# Side-chain swaps in a minibinder against a DUF4143 protein

The target was a DUF4143 domain-containing protein from Gammaproteobacteria.

Target sequence: MKKFERLYEIAKVLSEKTYGFLDIKGPGIGNYATNQFIAALRAQAIEEFGEDYSERNICGPNSLAVDFYFPDEGVIVEVALGLKNPNTEYEKDILKAIMAKDLGSKVEKLVFITKPGGAKKCNQPGRIAVKQWLLSANQIEMEVLDL

Starting minibinder sequence: DLDALYELLVGIHRALAPHLTPEERPASTRRLVALAESFVAARRRATGRFTPADLAADEAFLERLRAQLEEINRENQ

A model of the two together, with the target as the first chain:
């Protein structure tokens, strides 16, 4: 099992243990809950893998860190809980992955971990077209994993 | 490289625009331009590019991007 798949399993268990987490809505409150979720996920991932793969600054400017990066697998994982709604996380995270690859990091896959409905949103024709373009133009596969 | 960023943002918008509503297209344009502005500002800080020529080049890039995204919106009306 690859580390990003194990990370997803950990994230799924964590989301189930957090009462009402998947139902949280609205700006500000969602950001706090997201930060708490990512912090817990990071802590459990460090214990599981024996190394901190989180908050990796591989995209150039420090403010553009990726949530997780597994260099041996060539995988970036972004916890983007709001993908089912219009937002800029999708475009921003695609930009980060391409920048990391252009700067010399091994990047073969971009994985989004999102709340239920995100994968369905990303299977709409426009989002599929972006996924296909990312693969053909940049050789980066995209995968969306619902919690 | 600003040319790579331009092609990325234009590519994303060109793929999305046919599936957006008339209201969503301008909103998407604003978000992509805002992302580009953030990117350019971060690059400027990281490289120390603050000459008037540097700033003018960044502004020209952002204006060219906005114009292209707006043209894509018009093509999909």
């Amino acid at each position: 099992m690859k580390k990003f798949e194990r990370l997803y399993e950990i994230a799924k268990v964590l989301s189930e243990k957090t009462y009402g987490f998947l139902d949280i809505k609205g700006p500000g409150i969602g950001n706090y809950a997201t930060n708490q979720f990512i912090a817990a996920l990071r802590a459990q991932a460090i214990e599981e893998f024996g190394e901190d793969y989180s908050e990796r600054n591989i995209c150039g400017p420090n403010s553009l860190a990726v949530d997780f990066y597994f260099p041996d697998e060539g995988v970036i994982v972004e916890v983007a809980l709001g993908l089912k709604n219009p937002n800029t996380e999708y475009e921003k995270d695609i930009l980060k992955a391409i920048m990391a690859k252009d700067l010399g990091s091994k990047v073969e896959k971009l994985v989004f971990i999102t709340k239920p409905g995100g994968a369905k949103k990303c299977n709409q024709p426009g989002r599929i077209a972006v996924k296909q373009w990312l693969l053909s133009a940049n050789q980066i596969e995209m995968e969306v994993l619902d919690l | 490289d600003l040319d790579a960023l331009y092609e990325l943002l234009v590519g994303i918008h060109r793929a999305l625009a046919p599936h957006l509503t008339p209201e969503e297209r301008p909103a998407s344009t604003r978000r992509l331009v805002a992302l580009a502005e953030s990117f350019v500002a971060a690059r400027r800080r990281a490289t120390g590019r603050f000459t008037p020529a540097d700033l003018a080049a960044d502004e020209a890039f952002l204006e060219r991007l906005r114009a292209q995204l707006e043209e894509i919106n018009r093509e999909n009306q």

All structures and outcomes here were computed predictions, and none was checked by experiment.

## Design 1: R31Y/A42V

R31Y/A42V, when placed in the starting binder, shifted predicted binding unfavorably. In the binder's second helix, a positive arginine became an aromatic tyrosine and a small alanine became a branched valine. Neither sequence could be placed reliably on the target, so contacts offered no explanation. The starting binder remained the working design.

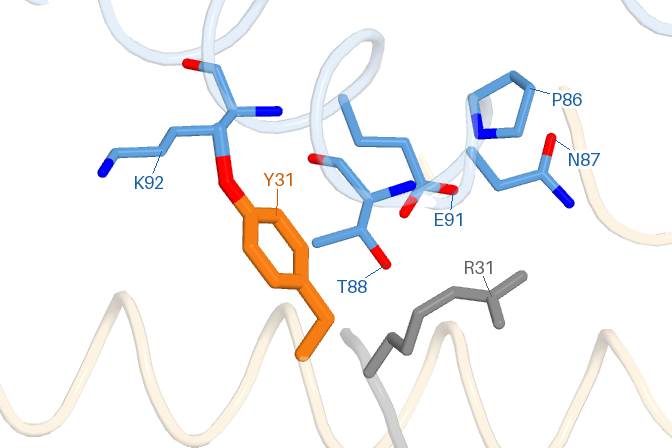
R31Y beside target Asn87, Glu91 and Lys92, with the old side chain in gray, the new one in orange and target residues in blue. Only one of the repeated predictions is pictured each time, with dashes for its possible hydrogen bonds; the discussion ignores those that don't recur across predictions.

## Design 2: F39D

With F39D engineered into the binder, the target was predicted to find it a looser partner. The swap replaced an aromatic ring in the second helix with a short, charged side chain that generally suits helices poorly. The binding geometry was uncertain before and after, and the swap was dropped.

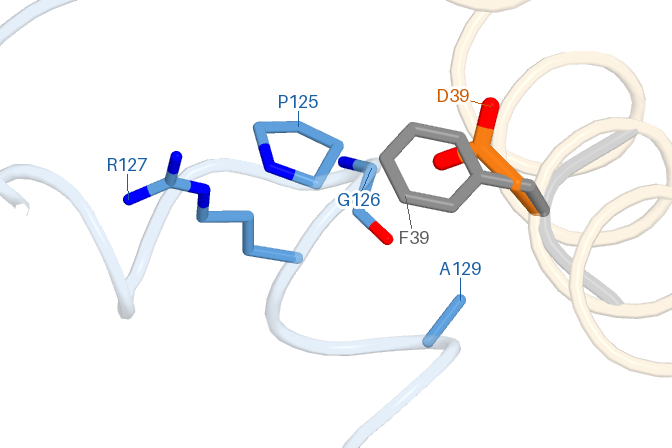
F39D near target Pro125, Gly126, Arg127 and Ala129, with the old binder laid onto the new pose.

## Design 3: G11S/L16W

For the G11S/L16W variant, the modelled interface bound worse. Both swaps enlarged side chains in the binder's first helix, adding a hydroxyl and a broad indole ring. No dependable arrangement with the target emerged, and the effects of the two swaps could not be separated.

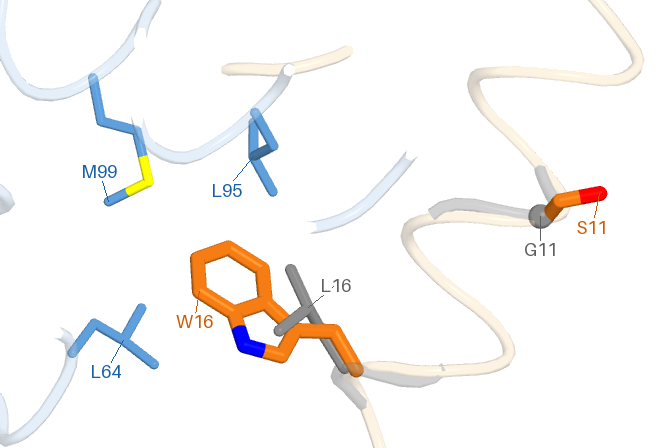
G11S/L16W with target Leu64, Leu95 and Met99, the old binder superimposed on the new pose.

## Design 4: H19S

As I read it, H19S was a loss for predicted binding. Binder His19, in the first helix, gave up its ring for a small polar side chain. The binder's position stayed unresolved, so I could not trace the loss to any contact.

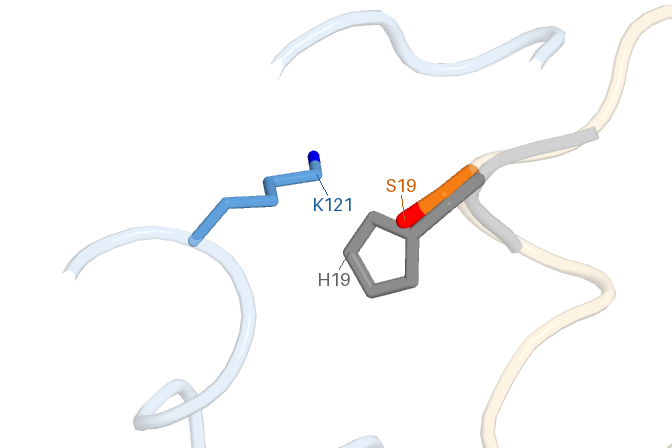
H19S near target Lys121, with the old binder overlaid on the new pose.

## Design 5: F39V

Placing F39V in the working design moved computed binding in an unfavorable direction. Valine kept binder position 39 hydrophobic, unlike the earlier aspartate, so added charge could not account for both losses. There was still no trustworthy interface to inspect.

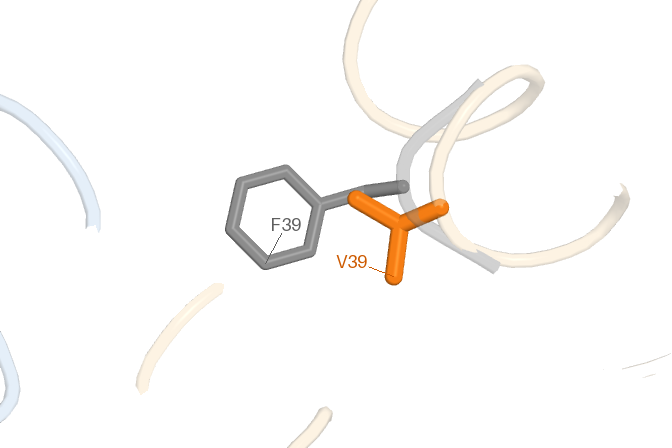
F39V with the old binder laid onto the new pose and no target residue close enough to draw.

## Design 6: H19L

Once H19L was built in, the binder was expected to be a looser partner for the target. Leucine is hydrophobic and generally favors helices, but at binder position 19 those properties did not produce a well-defined complex. His19 stayed.

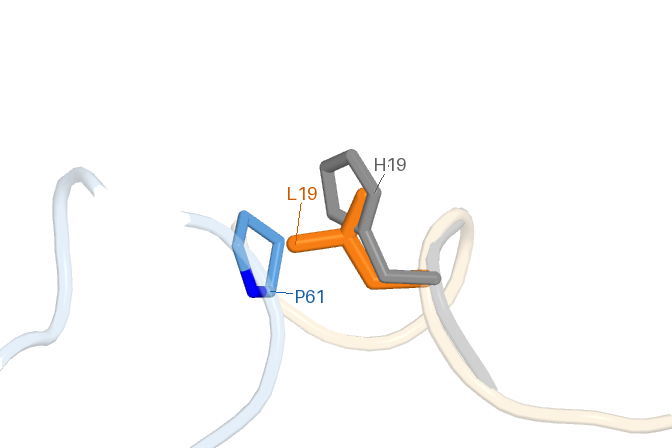
H19L near target Pro61, with the old binder superimposed on the new pose.

## Design 7: L16F

The L16F variant bound the target worse in the prediction. Phenylalanine put an aromatic ring at position 16 of the binder's first helix, as tryptophan had, this time with no accompanying swap. The loss therefore belonged to this change, although the uncertain placement hid its cause.

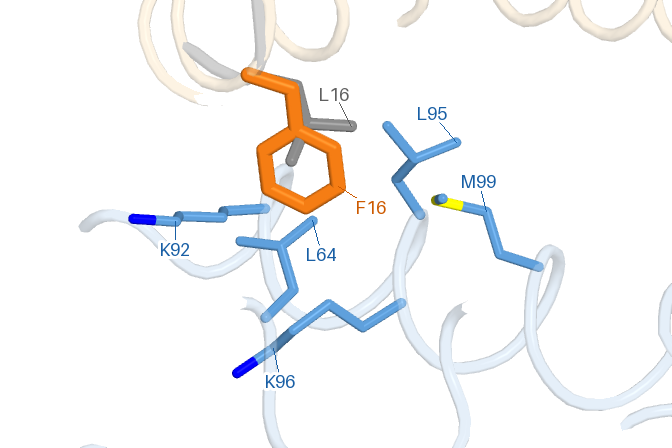
L16F with target Leu64, Lys92, Leu95, Lys96 and Met99, the old binder overlaid on the new pose.

## Design 8: L35N/A42F

To my eye, L35N/A42F was a loss for modelled binding. In the binder's second helix, hydrophobic Leu35 became a polar amide and Ala42 became a bulky aromatic residue. Either could have been responsible, and the complex was too poorly defined to say which.

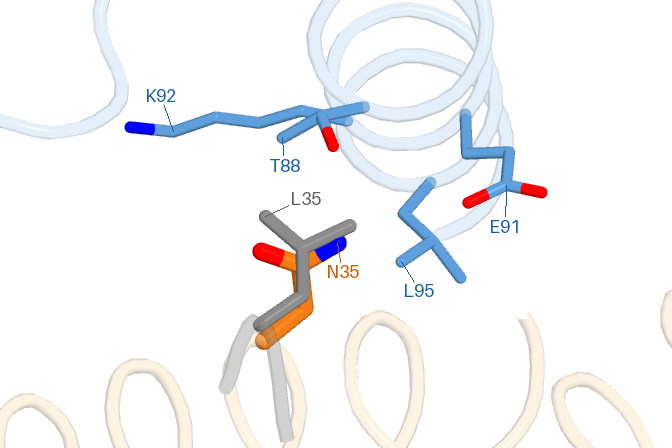
L35N beside target Thr88, Glu91, Lys92 and Leu95.

## Design 9: H19M

H19M, introduced into the working design, shifted predicted binding for the worse. Flexible methionine joined serine and leucine in falling short of histidine at binder position 19. All three lacked the imidazole ring, but no reliable contacts showed whether that was the reason.

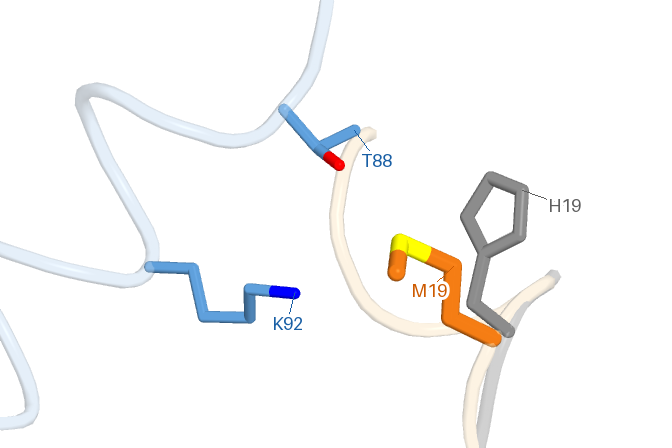
H19M near target Thr88 and Lys92, with the old binder laid onto the new pose.

## Design 10: F39Y

With F39Y in the binder, the target met what was computed to be a looser partner. Tyrosine preserved the ring at binder position 39 and added only a hydroxyl. Even this conservative swap was unfavorable, and the binding mode remained unsettled.

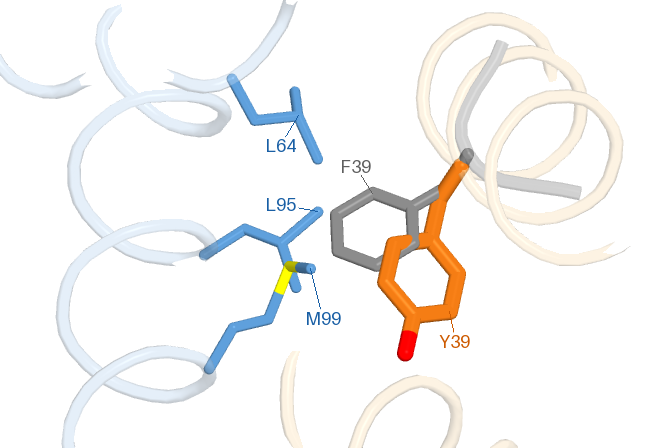
F39Y beside target Leu64, Leu95 and Met99.

## Design 11: F39I

For the F39I variant, the interface was predicted to bind worse. Isoleucine offered more hydrophobic surface than valine, yet it also fell short of binder Phe39, again without a credible placement to explain why. The working design was still the starting sequence.

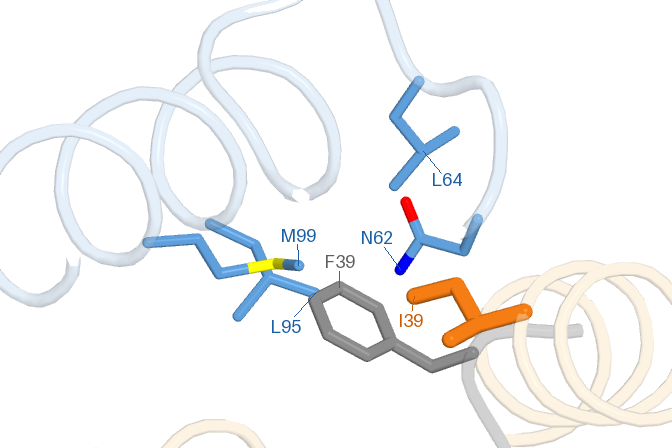
F39I beside target Asn62, Leu64, Leu95 and Met99.

## Design 12: L8A

The way I saw it, L8A was a large gain for predicted binding. With leucine at position 8 of its first helix, the binder had lacked a dependable position on the target. With alanine it took up a defined one, and binder Ala8 rested against target Ile98.

I inferred that leucine had been too bulky for a spot where the two proteins' helices came close together. Alanine's lone methyl group could allow that approach while still making a hydrophobic contact. The L8A variant became the working design.

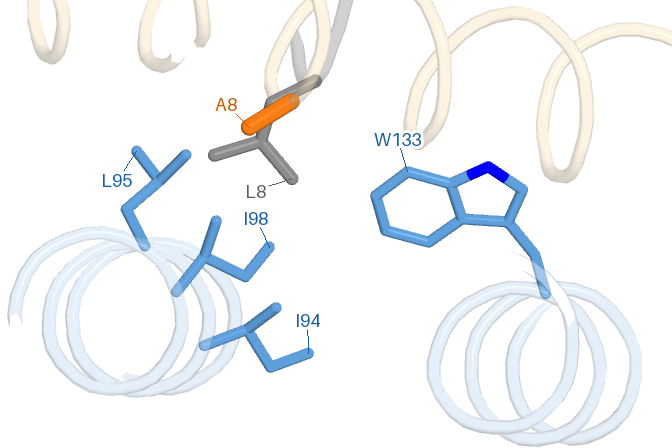
L8A beside target Ile94, Leu95, Ile98 and Trp133.

## Design 13: D1G/R43Y

D1G/R43Y, when added to the working design, shifted modelled binding favorably. At the binder's N-terminus, Asp1 had sat near the like charge of target Asp102, whereas Gly1 hydrogen-bonded to that residue through its backbone. In the second helix, binder Arg43 had only grazed target Pro61. Tyr43 lay against target Pro61, Leu64 and Met99 and hydrogen-bonded to the backbone of target Cys59. Binder Ile12 also gained contact with target Val130.

Both changes made chemical sense: one removed a likely repulsion, and the other brought a ring to a hydrophobic patch with a polar backbone group nearby. Neither was tested alone, so I could not divide the credit. Both were carried forward with L8A.

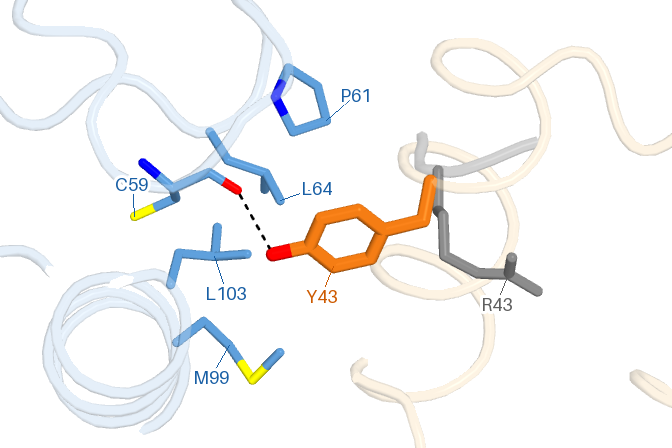
R43Y beside target Cys59, Pro61, Leu64 and Met99.

## Design 14: A4R

With A4R engineered in, the target was predicted to find the binder an essentially unchanged partner. Binder Ala4, in the first helix, had contacted target Asp102, and the longer arginine also reached target Ile98 and Met99. Further along, binder Leu16 gained contact with target Val130 while binder Ile12 lost it, and binder Ala15 lost its packing against target Trp133.

The gains and losses may have cancelled. No salt bridge to target Asp102 appeared despite the opposite charges, and Ala4 was kept.

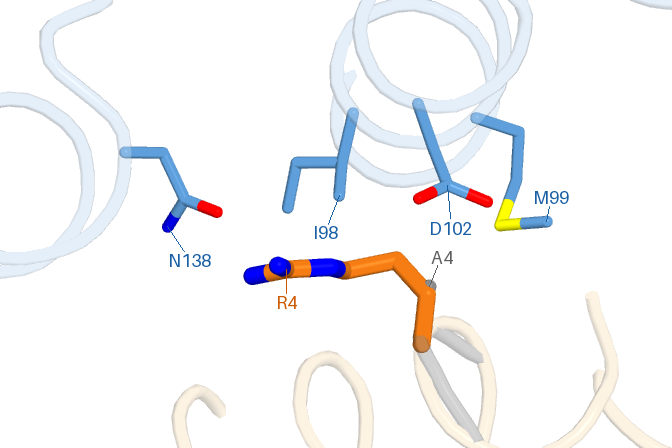
A4R beside target Ile98, Met99, Asp102 and Asn138.

## Design 15: A8G

For the A8G variant, the computed interface bound about as well as before. Binder Ala8 had nestled against target Ile98, while Gly8 only brushed target Leu95, Ile98 and Trp133. Binder Ile12 picked up target Ile94, and binder Ala15 lost its contact with target Trp133.

Because glycine served about as well as alanine, the earlier benefit at this position probably came more from removing leucine's bulk than from the methyl contact. The working design retained Ala8.

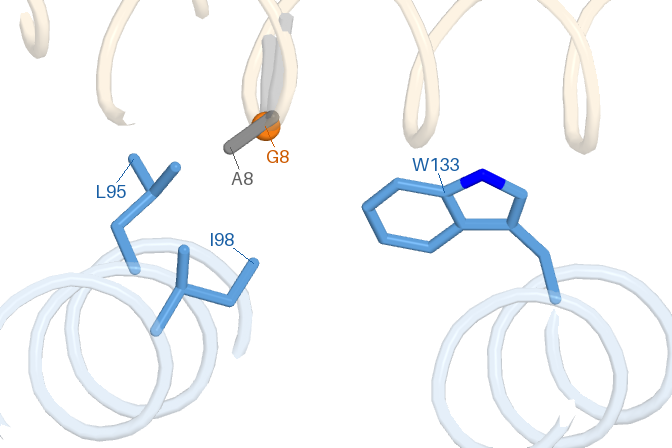
A8G beside target Leu95, Ile98 and Trp133.

## Design 16: F39M

In my reading, F39M was close to a non-event for predicted binding. Binder Phe39 had spread across target Leu64, Lys92, Leu95, Lys96 and Met99. Of these, Met39 kept only Leu95, while binder Leu16 gained contact with target Val130.

The shrunken footprint alone did not explain the even result. A flexible hydrophobic chain covering target Leu95 may have been enough, or the new contact may have compensated. Phe39 stayed.

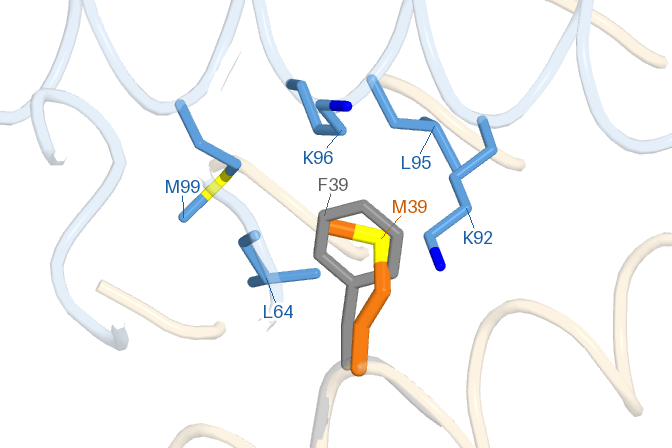
F39M beside target Leu64, Lys92, Leu95, Lys96 and Met99.

## Design 17: E7D/L9M

E7D/L9M, when placed in the working design, left expected binding about where it was. In the binder's first helix, Asp7 skimmed target Trp133 just as Glu7 had, and Met9 took over the packing of Leu9 against target Leu95. Binder Ile12 lost contact with target Val130.

Each swap preserved both its chemical character and its partner, which plausibly explained the lack of change. Neither was carried forward.

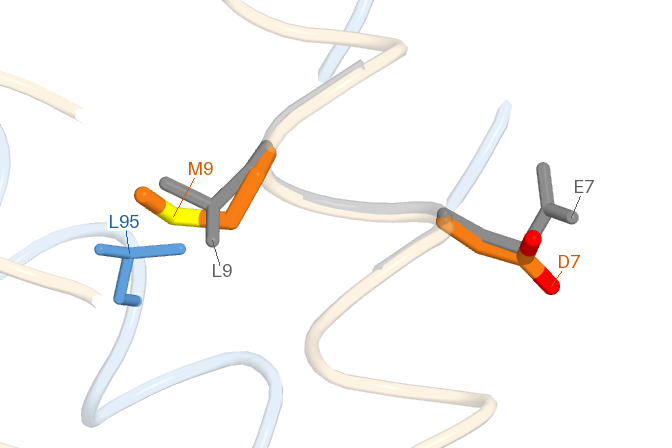
E7D/L9M with target Leu95.

## Design 18: G1D/L35I

With G1D/L35I engineered into the binder, the target was predicted to find it a far looser partner. Binder Gly1 had hydrogen-bonded to target Asp102, but the restored aspartate made no consistent target contact. Binder Leu35 had lain against target Glu91, Lys92 and Leu95, whereas Ile35 met target Ile98 and Trp133 because the binder now sat differently on the target.

Isoleucine branches next to the backbone and may have fitted poorly in leucine's place, while aspartate brought back a potentially repulsive charge. Design 12 had accommodated Asp1, which cast some suspicion on L35I, but no variant isolated that swap. Both were discarded.

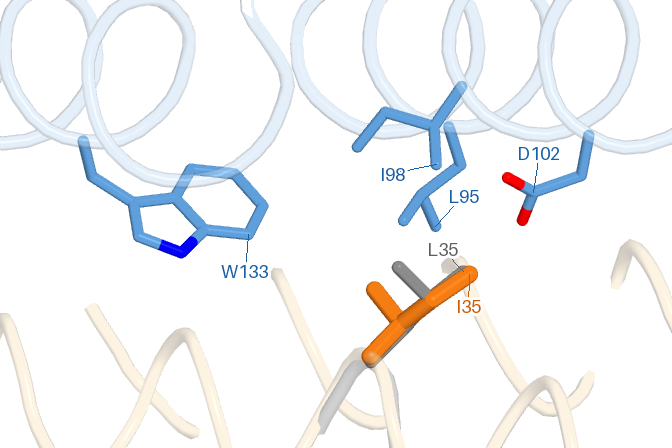
L35I with target Leu95, Ile98, Asp102 and Trp133, the old binder laid onto the new pose.

## The resulting binder and the target's preferences

The best binder overall was design 13, carrying D1G/L8A/R43Y. It was predicted to bind far better than the starting sequence, and its interface was modelled with confidence.

Final sequence: GLDALYEALVGIHRALAPHLTPEERPASTRRLVALAESFVAAYRRATGRFTPADLAADEAFLERLRAQLEEINRENQ

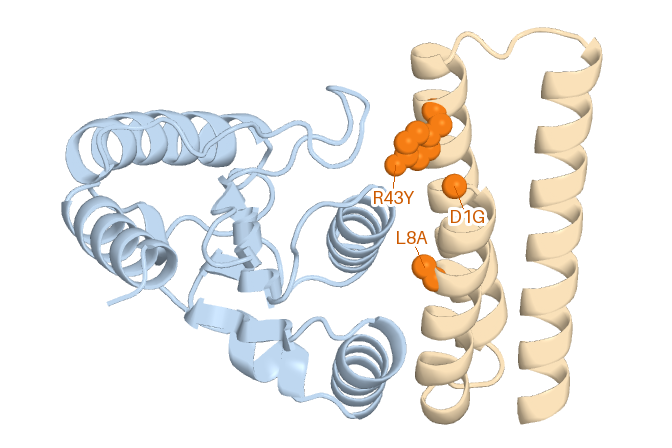
The whole final complex, with the target in pale blue, the binder in pale orange and the side chains changed by D1G/L8A/R43Y as orange spheres.

The predictions favored two binder helices lying on a largely hydrophobic surface around target Leu95, Ile98 and Met99. In the first helix, binder Leu5, Leu9 and Ile12 covered target Leu95, and binder Ile12 and Ala15 met target Val130 and Trp133. Binder Leu16 and His19 reached target Gly126. The clearest preference was for a small residue, alanine or glycine, at binder position 8 opposite target Ile98.

In the second helix, the favored design paired binder Arg31 with target Glu91 in a salt bridge, with binder Leu32 and Leu35 packed alongside. Binder position 39 suited phenylalanine or methionine over target Leu95. Binder Ala42, Tyr43 and Ala46 met the target loop at Pro61, where tyrosine supplied both packing and a hydrogen bond. Tyr43 was favored jointly with Gly1, which removed an acidic side chain from beside target Asp102.

The predictions argued most strongly against leucine's bulk at binder position 8 and against combining Asp1 with Ile35. The unfavorable swaps at binder positions 16, 19 and 39 were weaker warnings, since all were made while Leu8 was present and the binder had no settled position. Overall, the predictions favored making room for close helix packing and then matching the chemistry at the edges of the interface.